The target was MCA0184, a UPF0102 family protein from Pseudomonadota.

Target sequence: MAVSGSHRPLTGPQAESWTAEYLTARGLRLIERNYRCRLGEIDLVMAEGATLVFVEVRYRSGKRYGGALASVDRHKCRRLLATAQHYMVEHRVTGAVRLDVVAVSPGAAGPQAEWIRNAIEAQ

The starting design was a 63-residue helical minibinder: MSKKKKEVVEYLEKYPDETLEEAKKQIGDNEDKLMSLMTAYGLKQKAKREGISLEEAVKRYEQ

In silico complex, binder last:
Amino acid sequence: MAVSGSHRPLTGPQAESWTAEYLTARGLRLIERNYRCRLGEIDLVMAEGATLVFVEVRYRSGKRYGGALASVDRHKCRRLLATAQHYMVEHRVTGAVRLDVVAVSPGAAGPQAEWIRNAIEAQ
Amino acid sequence: MSKKKKEVVEYLEKYPDETLEEAKKQIGDNEDKLMSLMTAYGLKQKAKREGISLEEAVKRYEQ
């Protein structure tokens, strides 16, 4: 039944591709990968019904870089939001939008995901 | 009604004629609420483009 190595790490692009398949299996439709503008980038743009879903993919077990995350979390959040707004205007998006985070990690039977819907939400 | 939907409705009532950029300036550094503001903007555009009432667009939201 096992189809892959038990805990081989994914590259960033591999984690994004895996996440796109993971969410597609769960009813979302892929619209675009790796949207970029001057303000930042969004890993995946997907749809769930009439809602446009911006997805940030994080590979949780990779501790390769320093911990700029505490101060940058707020800064990264601002960049994601600015980029999403730019997407909406540029593509003349109608309807609801949201931002999800998918944290991908290795597991015994291959990659695992923690899917956080509406990750940037009012308290 | 969800917390986000309540916020979306509040923004639609508070900023009925503002552009997204104008309304964004009014909420300041409140990043947590920007997605709700963006959704409010998207629903206004949906209503306009599809020729339905704003109330109908909101009713269909989260379905």
């Amino acid at each position: 039944m096992a189809v892959s190595g038990s805990h081989r790490p994914l590259t960033g692009p591999q984690a994004e591709s895996w996440t796109a398949e993971y969410l597609t299996a769960r009813g979302l439709r892929l619209i675009e990968r790796n949207y970029r503008c001057r303000l930042g980038e969004i890993d995946l743009v997907m749809a769930e019904g009439a809602t446009l879903v911006f997805v940030e993919v994080r590979y949780r077990s990779g501790k390769r870089y320093g911990g700029a995350l505490a101060s940058v979390d707020r800064h990264k959040c601002r960049r994601l939001l600015a980029t999403a707004q730019h997407y909406m205007v540029e593509h003349r998006v109608t309807g609801a939008v949201r931002l999800d985070v998918v944290a991908v990690s290795p597991g015994a039977a291959g990659p695992q995901a923690e899917w956080i819907r509406n990750a940037i939400e009012a308290q | 009604m969800s917390k986000k939907k309540k916020e979306v409705v509040e923004y639609l009532e508070k900023y009925p004629d503002e552009t997204l950029e104008e309304a964004k300036k009014q909420i300041g550094d409140n990043e947590d609420k920007l997605m709700s503001l963006m959704t409010a903007y998207g629903l206004k555009q949906k209503a306009k483009r599809e020729g339905i009432s704003l109330e109908e667009a909101v009713k269909r939201y989260e379905q």

The site joined one face of a target helix (R74, C77, R78, L81, A84, Q85, M88 and V89) to the following loop (V93 to A96) and strand (V97 to L99), with I120 and E121 nearby. It offered both nonpolar side chains for packing and backbone groups for hydrogen bonding. The binder's third helix supplied most of the starting contacts.

All structures and outcomes here were computed rather than measured, with each effect on binding judged from a model's assessment of the interface. Every variant was made from the best design so far and compared with it.

## Variant 1: L20D and E31W

Together, L20D and E31W came out far behind the starting design in the prediction. Binder L20 had rested against target Q85, while binder E31 had lain against target R78 and L81 and formed a salt bridge with the arginine. The variant could not be placed reliably. A charge replacing a nonpolar contact, or a bulky ring replacing the salt bridge, might have been responsible.

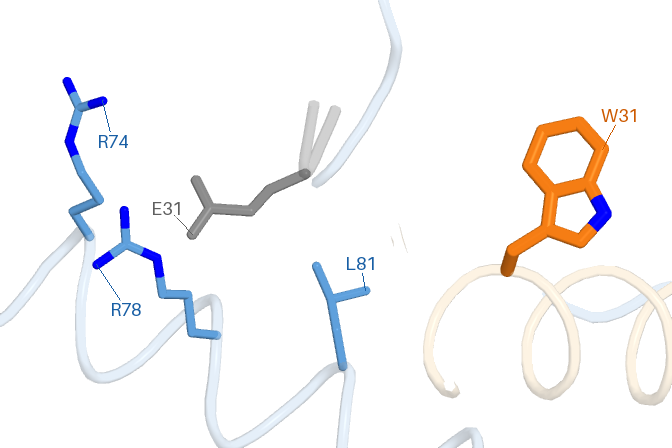
E31W laid onto the earlier pose near target R74, R78 and L81, with the old side chain gray, the new one orange and target residues blue. Only one of the repeated predictions is pictured each time, with dashes for its possible hydrogen bonds; only those that persist from model to model count as bonds in the text.

## Variant 2: M38F

M38F was predicted to diminish binding greatly. From the binder's third helix, M38 had reached target A84, Q85, M88 and V97, spanning the helix and strand of the site. With phenylalanine, no dependable complex emerged. Methionine is slender and flexible, and a rigid ring probably could not fit the same space.

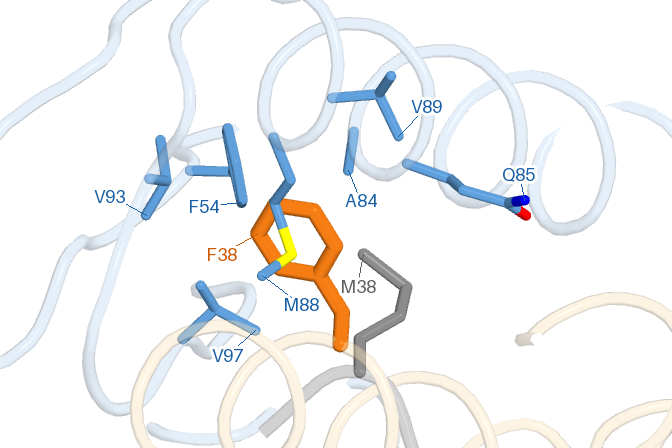
M38F laid onto the earlier pose among target residues including A84, Q85, M88 and V97.

## Variant 3: M35Y

The prediction put M35Y far behind. Binder M35 had nestled against target L81 and the strand residues V97, R98 and L99, whereas the tyrosine variant had no well-defined position on the target. Its ring may have crowded the strand, or its hydroxyl may have lacked a partner on this largely nonpolar patch.

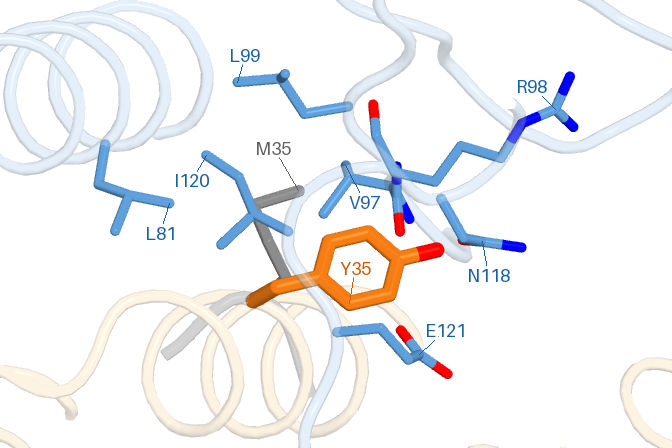
M35Y superimposed on the earlier pose beside target L81, V97, R98 and L99.

## Variant 4: E31Y and M35W

Combining E31Y with M35W sharply diminished predicted binding. Both original binder residues had touched target L81, and the glutamate had paired with target R78. The new arrangement was too uncertain to interpret. Crowding by the aromatic rings and loss of the charge pair were both plausible causes.

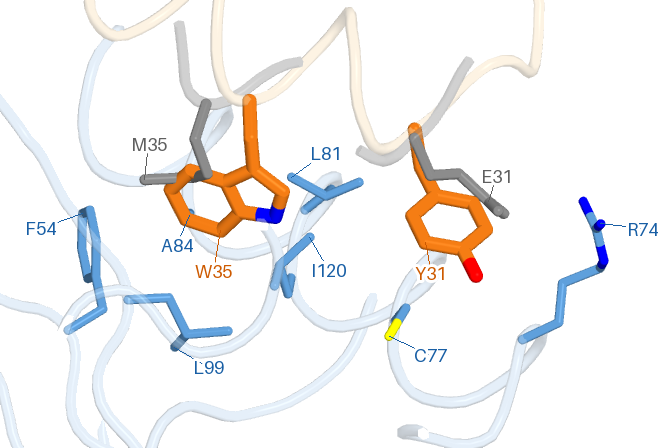
M35W and E31Y with nearby target residues, including C77, L81, L99 and I120.

## Variant 5: K3E and T39R

The variant carrying K3E and T39R came out far behind in the prediction. Binder K3 had made no lasting target contact, but binder T39 had touched target A96 and hydrogen-bonded to the backbone of target V97. No trustworthy pose remained. A long arginine so close to the target backbone seemed the likelier problem, although the charge reversal at binder position 3 was not tested separately.

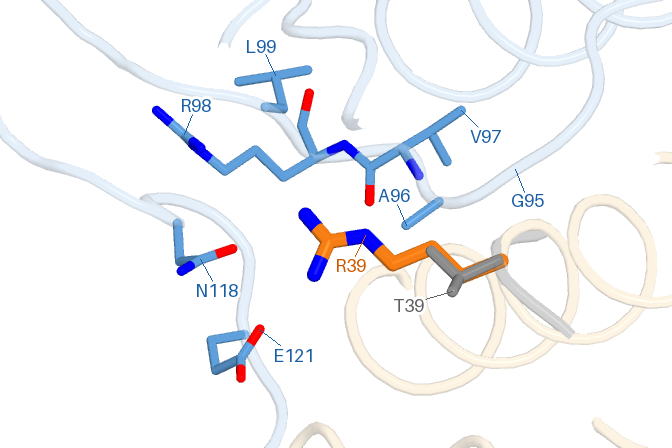
T39R laid onto the earlier pose next to target G95, A96, V97 and R98.

## Variant 6: R49S

R49S left predicted binding essentially unchanged. Binder R49 had hydrogen-bonded to the backbone of target R92 and leaned on target T94, while the short serine only grazed T94. The arginine's contacts apparently contributed little, as often happens where water can replace a polar partner. The starting design remained the best so far.

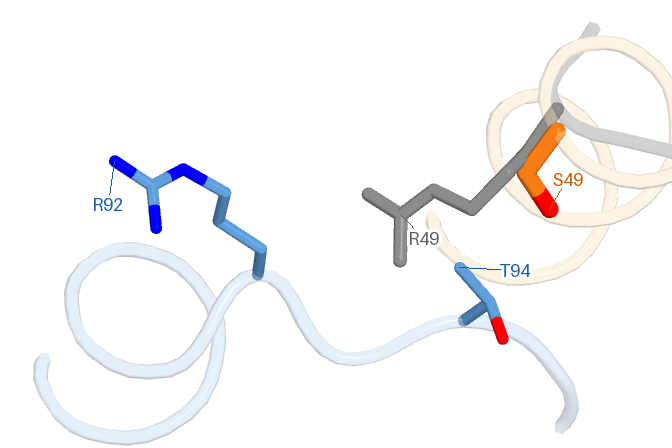
R49S beside target R92 and T94.

## Variant 7: D32E and M38I

D32E with M38I was predicted to diminish binding severely. Binder D32 had only brushed target I120 and Q123, whereas binder M38 had sat between the target's helix and strand. The variant gave no reliable complex. Isoleucine branches next to the backbone and may have lacked methionine's reach, but the pair did not isolate that effect.

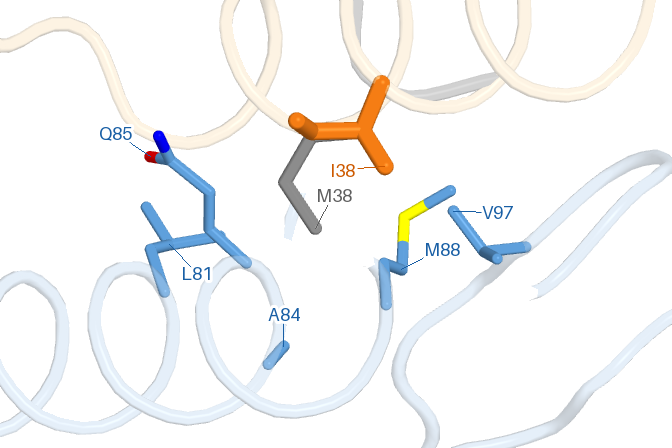
M38I superimposed on the earlier pose with target L81, A84, Q85, M88 and V97.

## Variant 8: K24F and M38L

With K24F and M38L, the design fell far behind in the prediction. Binder K24 had lain against target Q85 and hydrogen-bonded to it, a bond that a phenylalanine side chain cannot make. Leucine kept binder position 38 nonpolar, but its branched shape may have fitted poorly by target A84 and M88. The pose was uncertain, and either substitution could have caused the loss.

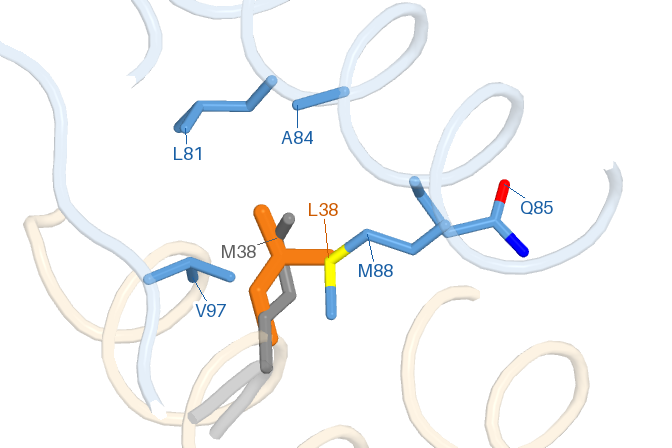
M38L near target L81, A84, Q85, M88 and V97.

## Variant 9: D32R

D32R alone greatly diminished predicted binding, and the binder no longer docked convincingly. The faint contacts of binder D32 with target I120 and Q123 did not explain so large an effect. Reversing the charge may have disturbed the electrostatics of the interface or of the binder itself.

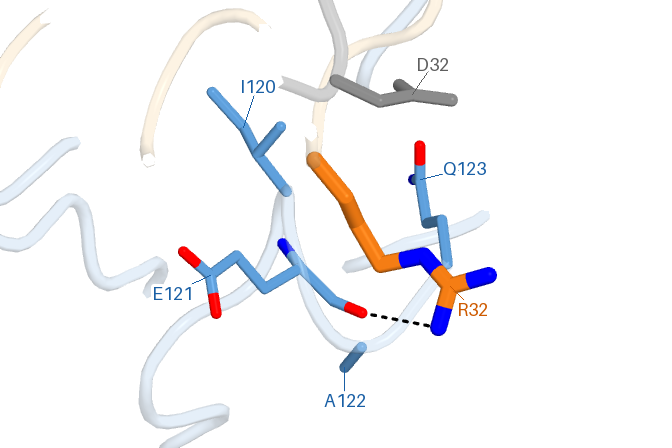
D32R alongside target I120, E121, A122 and Q123.

## Variant 10: L34V and M38Y

The pair L34V and M38Y finished far behind in the prediction. Binder L34 had pressed against target L81, close to where binder M38 met target A84 and Q85. No credible pose was obtained. Valine may have fallen short of L81, and tyrosine may have been too bulky, as suspected for phenylalanine. The starting design was still the best so far.

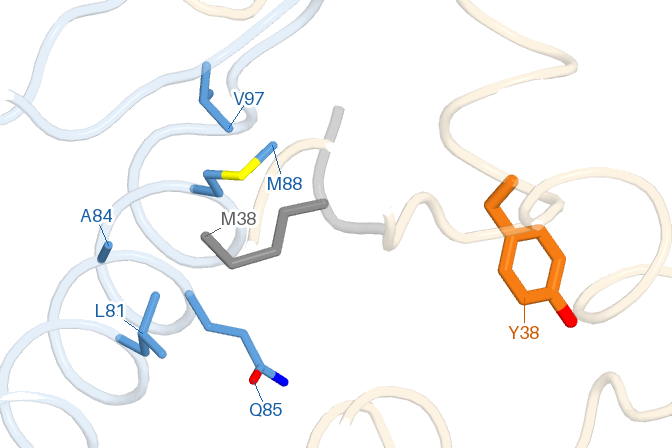
M38Y laid onto the earlier pose among target L81, A84, Q85, M88 and V97.

## Variant 11: K24V

K24V was predicted to boost binding greatly, and it was carried forward. The lysine's hydrogen bond to target Q85 disappeared, and valine made only light contact there. Elsewhere, binder L20 gained contact with target M88 and V89, and binder E31 gained target C77 while ceasing to lie against target R78. Binder K4 lost its contacts with the target's V97 backbone and E121.

The benefit therefore seemed indirect. A compact side chain may have let the binder's second helix settle against the nonpolar face of the target helix, outweighing the lost hydrogen bonds.

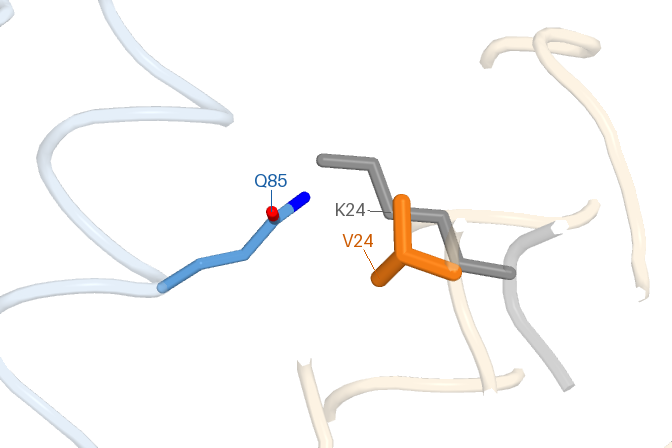
K24V next to target Q85.

## Variant 12: Q45N

Adding Q45N put the variant far behind the K24V design in the prediction, so it was set aside. Binder Q45 had rested on T94 in the target loop, and with asparagine the complex could not be modelled with confidence. The amide was now on a side chain one carbon shorter, but the contacts did not account for the size of the loss.

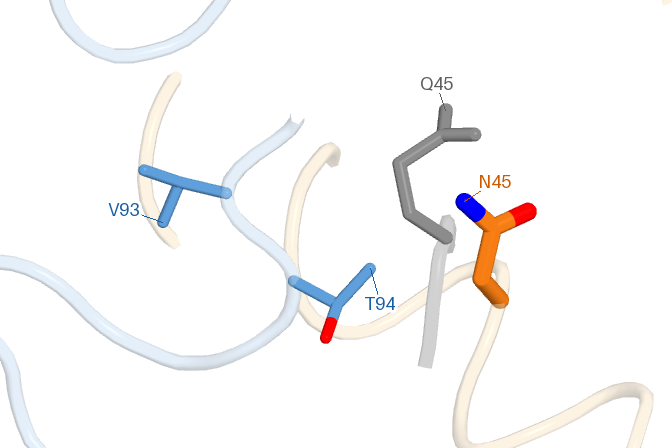
Q45N beside target V93 and T94.

## Variant 13: T39S

T39S came out ahead in the prediction and joined K24V in the best design so far. Serine preserved the hydrogen bond to the backbone of target V97 and lay against that residue instead of target A96. Binder L43 picked up the A96 contact, while binder L20 lost target V89 and binder M38 lost target V97. Removing threonine's methyl group may have eased the fit against the strand while retaining the useful hydroxyl.

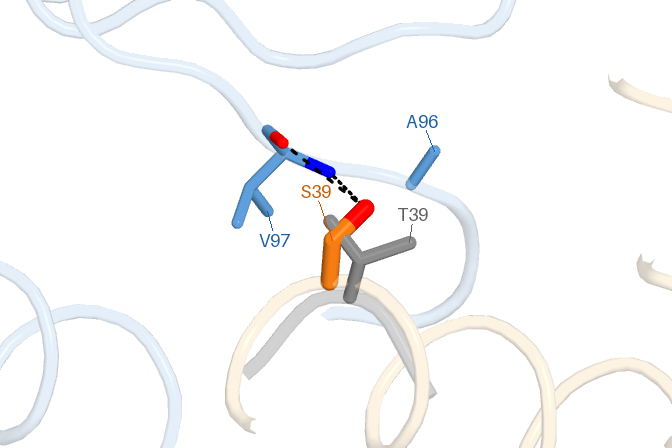
T39S with target A96 and V97.

## Variant 14: E31W

E31W, now without L20D, was predicted to diminish binding and was not kept. In the best design so far, binder E31 had touched target C77 and L81. Tryptophan retained those contacts and also reached target R74 and R78, so broader contact did not ensure a better outcome. A negative charge probably suited the neighborhood of these arginines better than a large neutral ring.

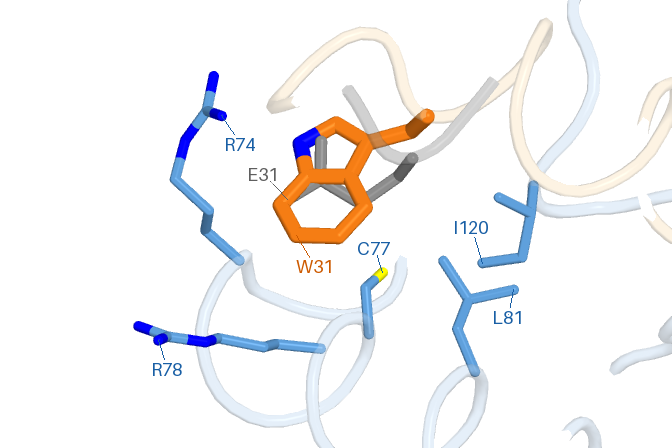
E31W among target R74, C77, R78, L81 and I120.

## Variant 15: M38E and S39T

M38E together with S39T fell far behind in the prediction. Binder M38 had contacted target A84, Q85 and M88, and binder S39 had bonded to the target strand, but the variant had no dependable pose. Restoring threonine undid an earlier gain, and glutamate probably added the cost of placing a charge in mostly nonpolar surroundings. Neither substitution was retained.

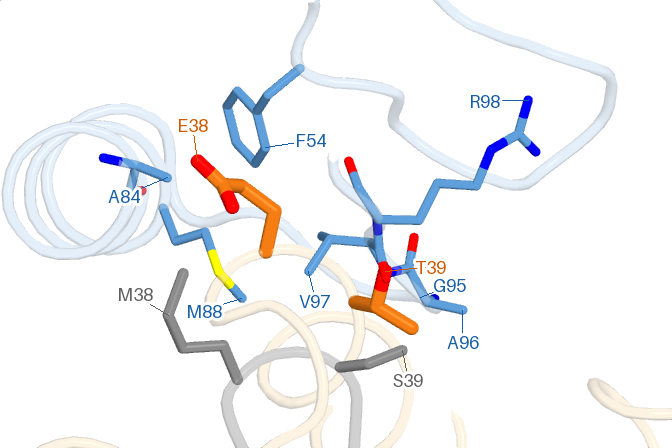
M38E and S39T laid onto the earlier pose near target A84, M88, A96 and V97.

## Variant 16: L54F

L54F came out about level in the prediction and was not carried forward. Neither side chain at this position in the binder's fourth helix made sustained contact with the target. Elsewhere, binder M35 and the backbone of binder S36 engaged target E121, and binder K46 reached target T94, without evident benefit.

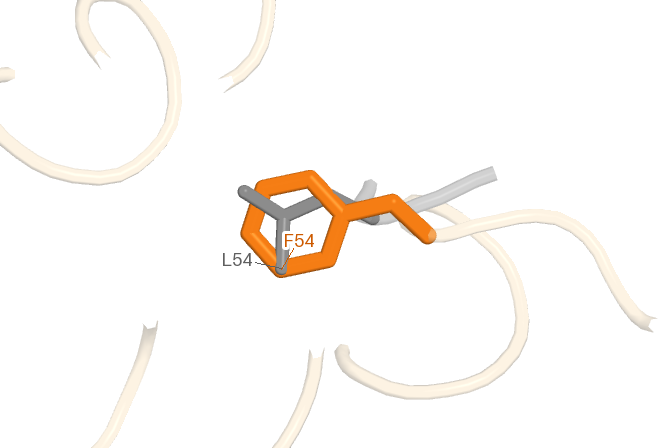
L54F on the binder, with no target residue close enough to be drawn.

## Variant 17: D32E and Q45N

Together, D32E and Q45N were predicted to boost binding, and both were kept. Binder E32 lay against target E121, as D32 had by this stage. Binder N45 maintained the contact with target T94 and added a hydrogen bond to the backbone of target V93. Binder L20 regained target V89, and contact with target L81 passed from binder M35 to M38.

The new hydrogen bond was a plausible contributor, yet Q45N had fared very poorly before T39S and D32E were present. Its effect apparently depended on one or both of them, perhaps through the seating of the third helix. The gain could not be assigned to either new substitution alone.

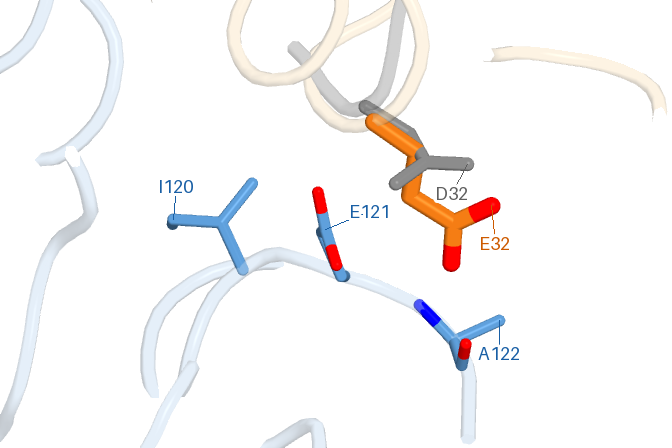
D32E near target I120, E121 and A122.

## The final design and the target's preferences

The overall best design carried K24V, D32E, T39S and Q45N, and it came out far ahead of the start in the prediction, with a confidently modelled interface.

Final sequence: MSKKKKEVVEYLEKYPDETLEEAVKQIGDNEEKLMSLMSAYGLKNKAKREGISLEEAVKRYEQ

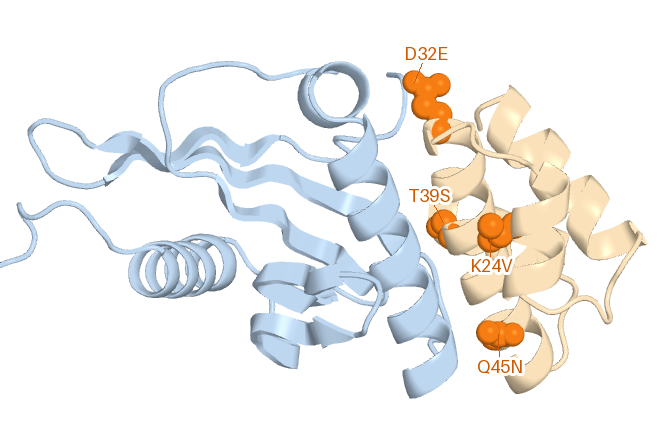
The whole final complex, with the target pale blue, the binder pale orange and the side chains that differ from the start as orange spheres.

Against the target helix and strand, the predictions favored a nonpolar surface built from binder L20, L34, M35 and M38. Flexible methionine was preferred at 35 and 38: every variant replacing either fell far behind, although only M35Y and M38F were tested alone. At binder position 24, compact valine was strongly favored over lysine.

Along the target's loop and strand, the favored design used small residues to hydrogen-bond to the backbone, pairing binder S39 with target V97, the backbone of binder G42 with target G95, and binder N45 with target V93. Asparagine was favored only alongside binder S39 and E32. Acidic side chains were preferred at binder positions 31 and 32, and E31 formed a salt bridge with target R74 in the final model. Binder positions 49 and 54 tolerated the substitutions tried.

The predictions argued against aromatic rings at binder positions 31, 35 and 38 and against arginine at 32. On the weaker evidence of paired substitutions, they also disfavored branched side chains at 38 and charged ones at 20, 38 and 39.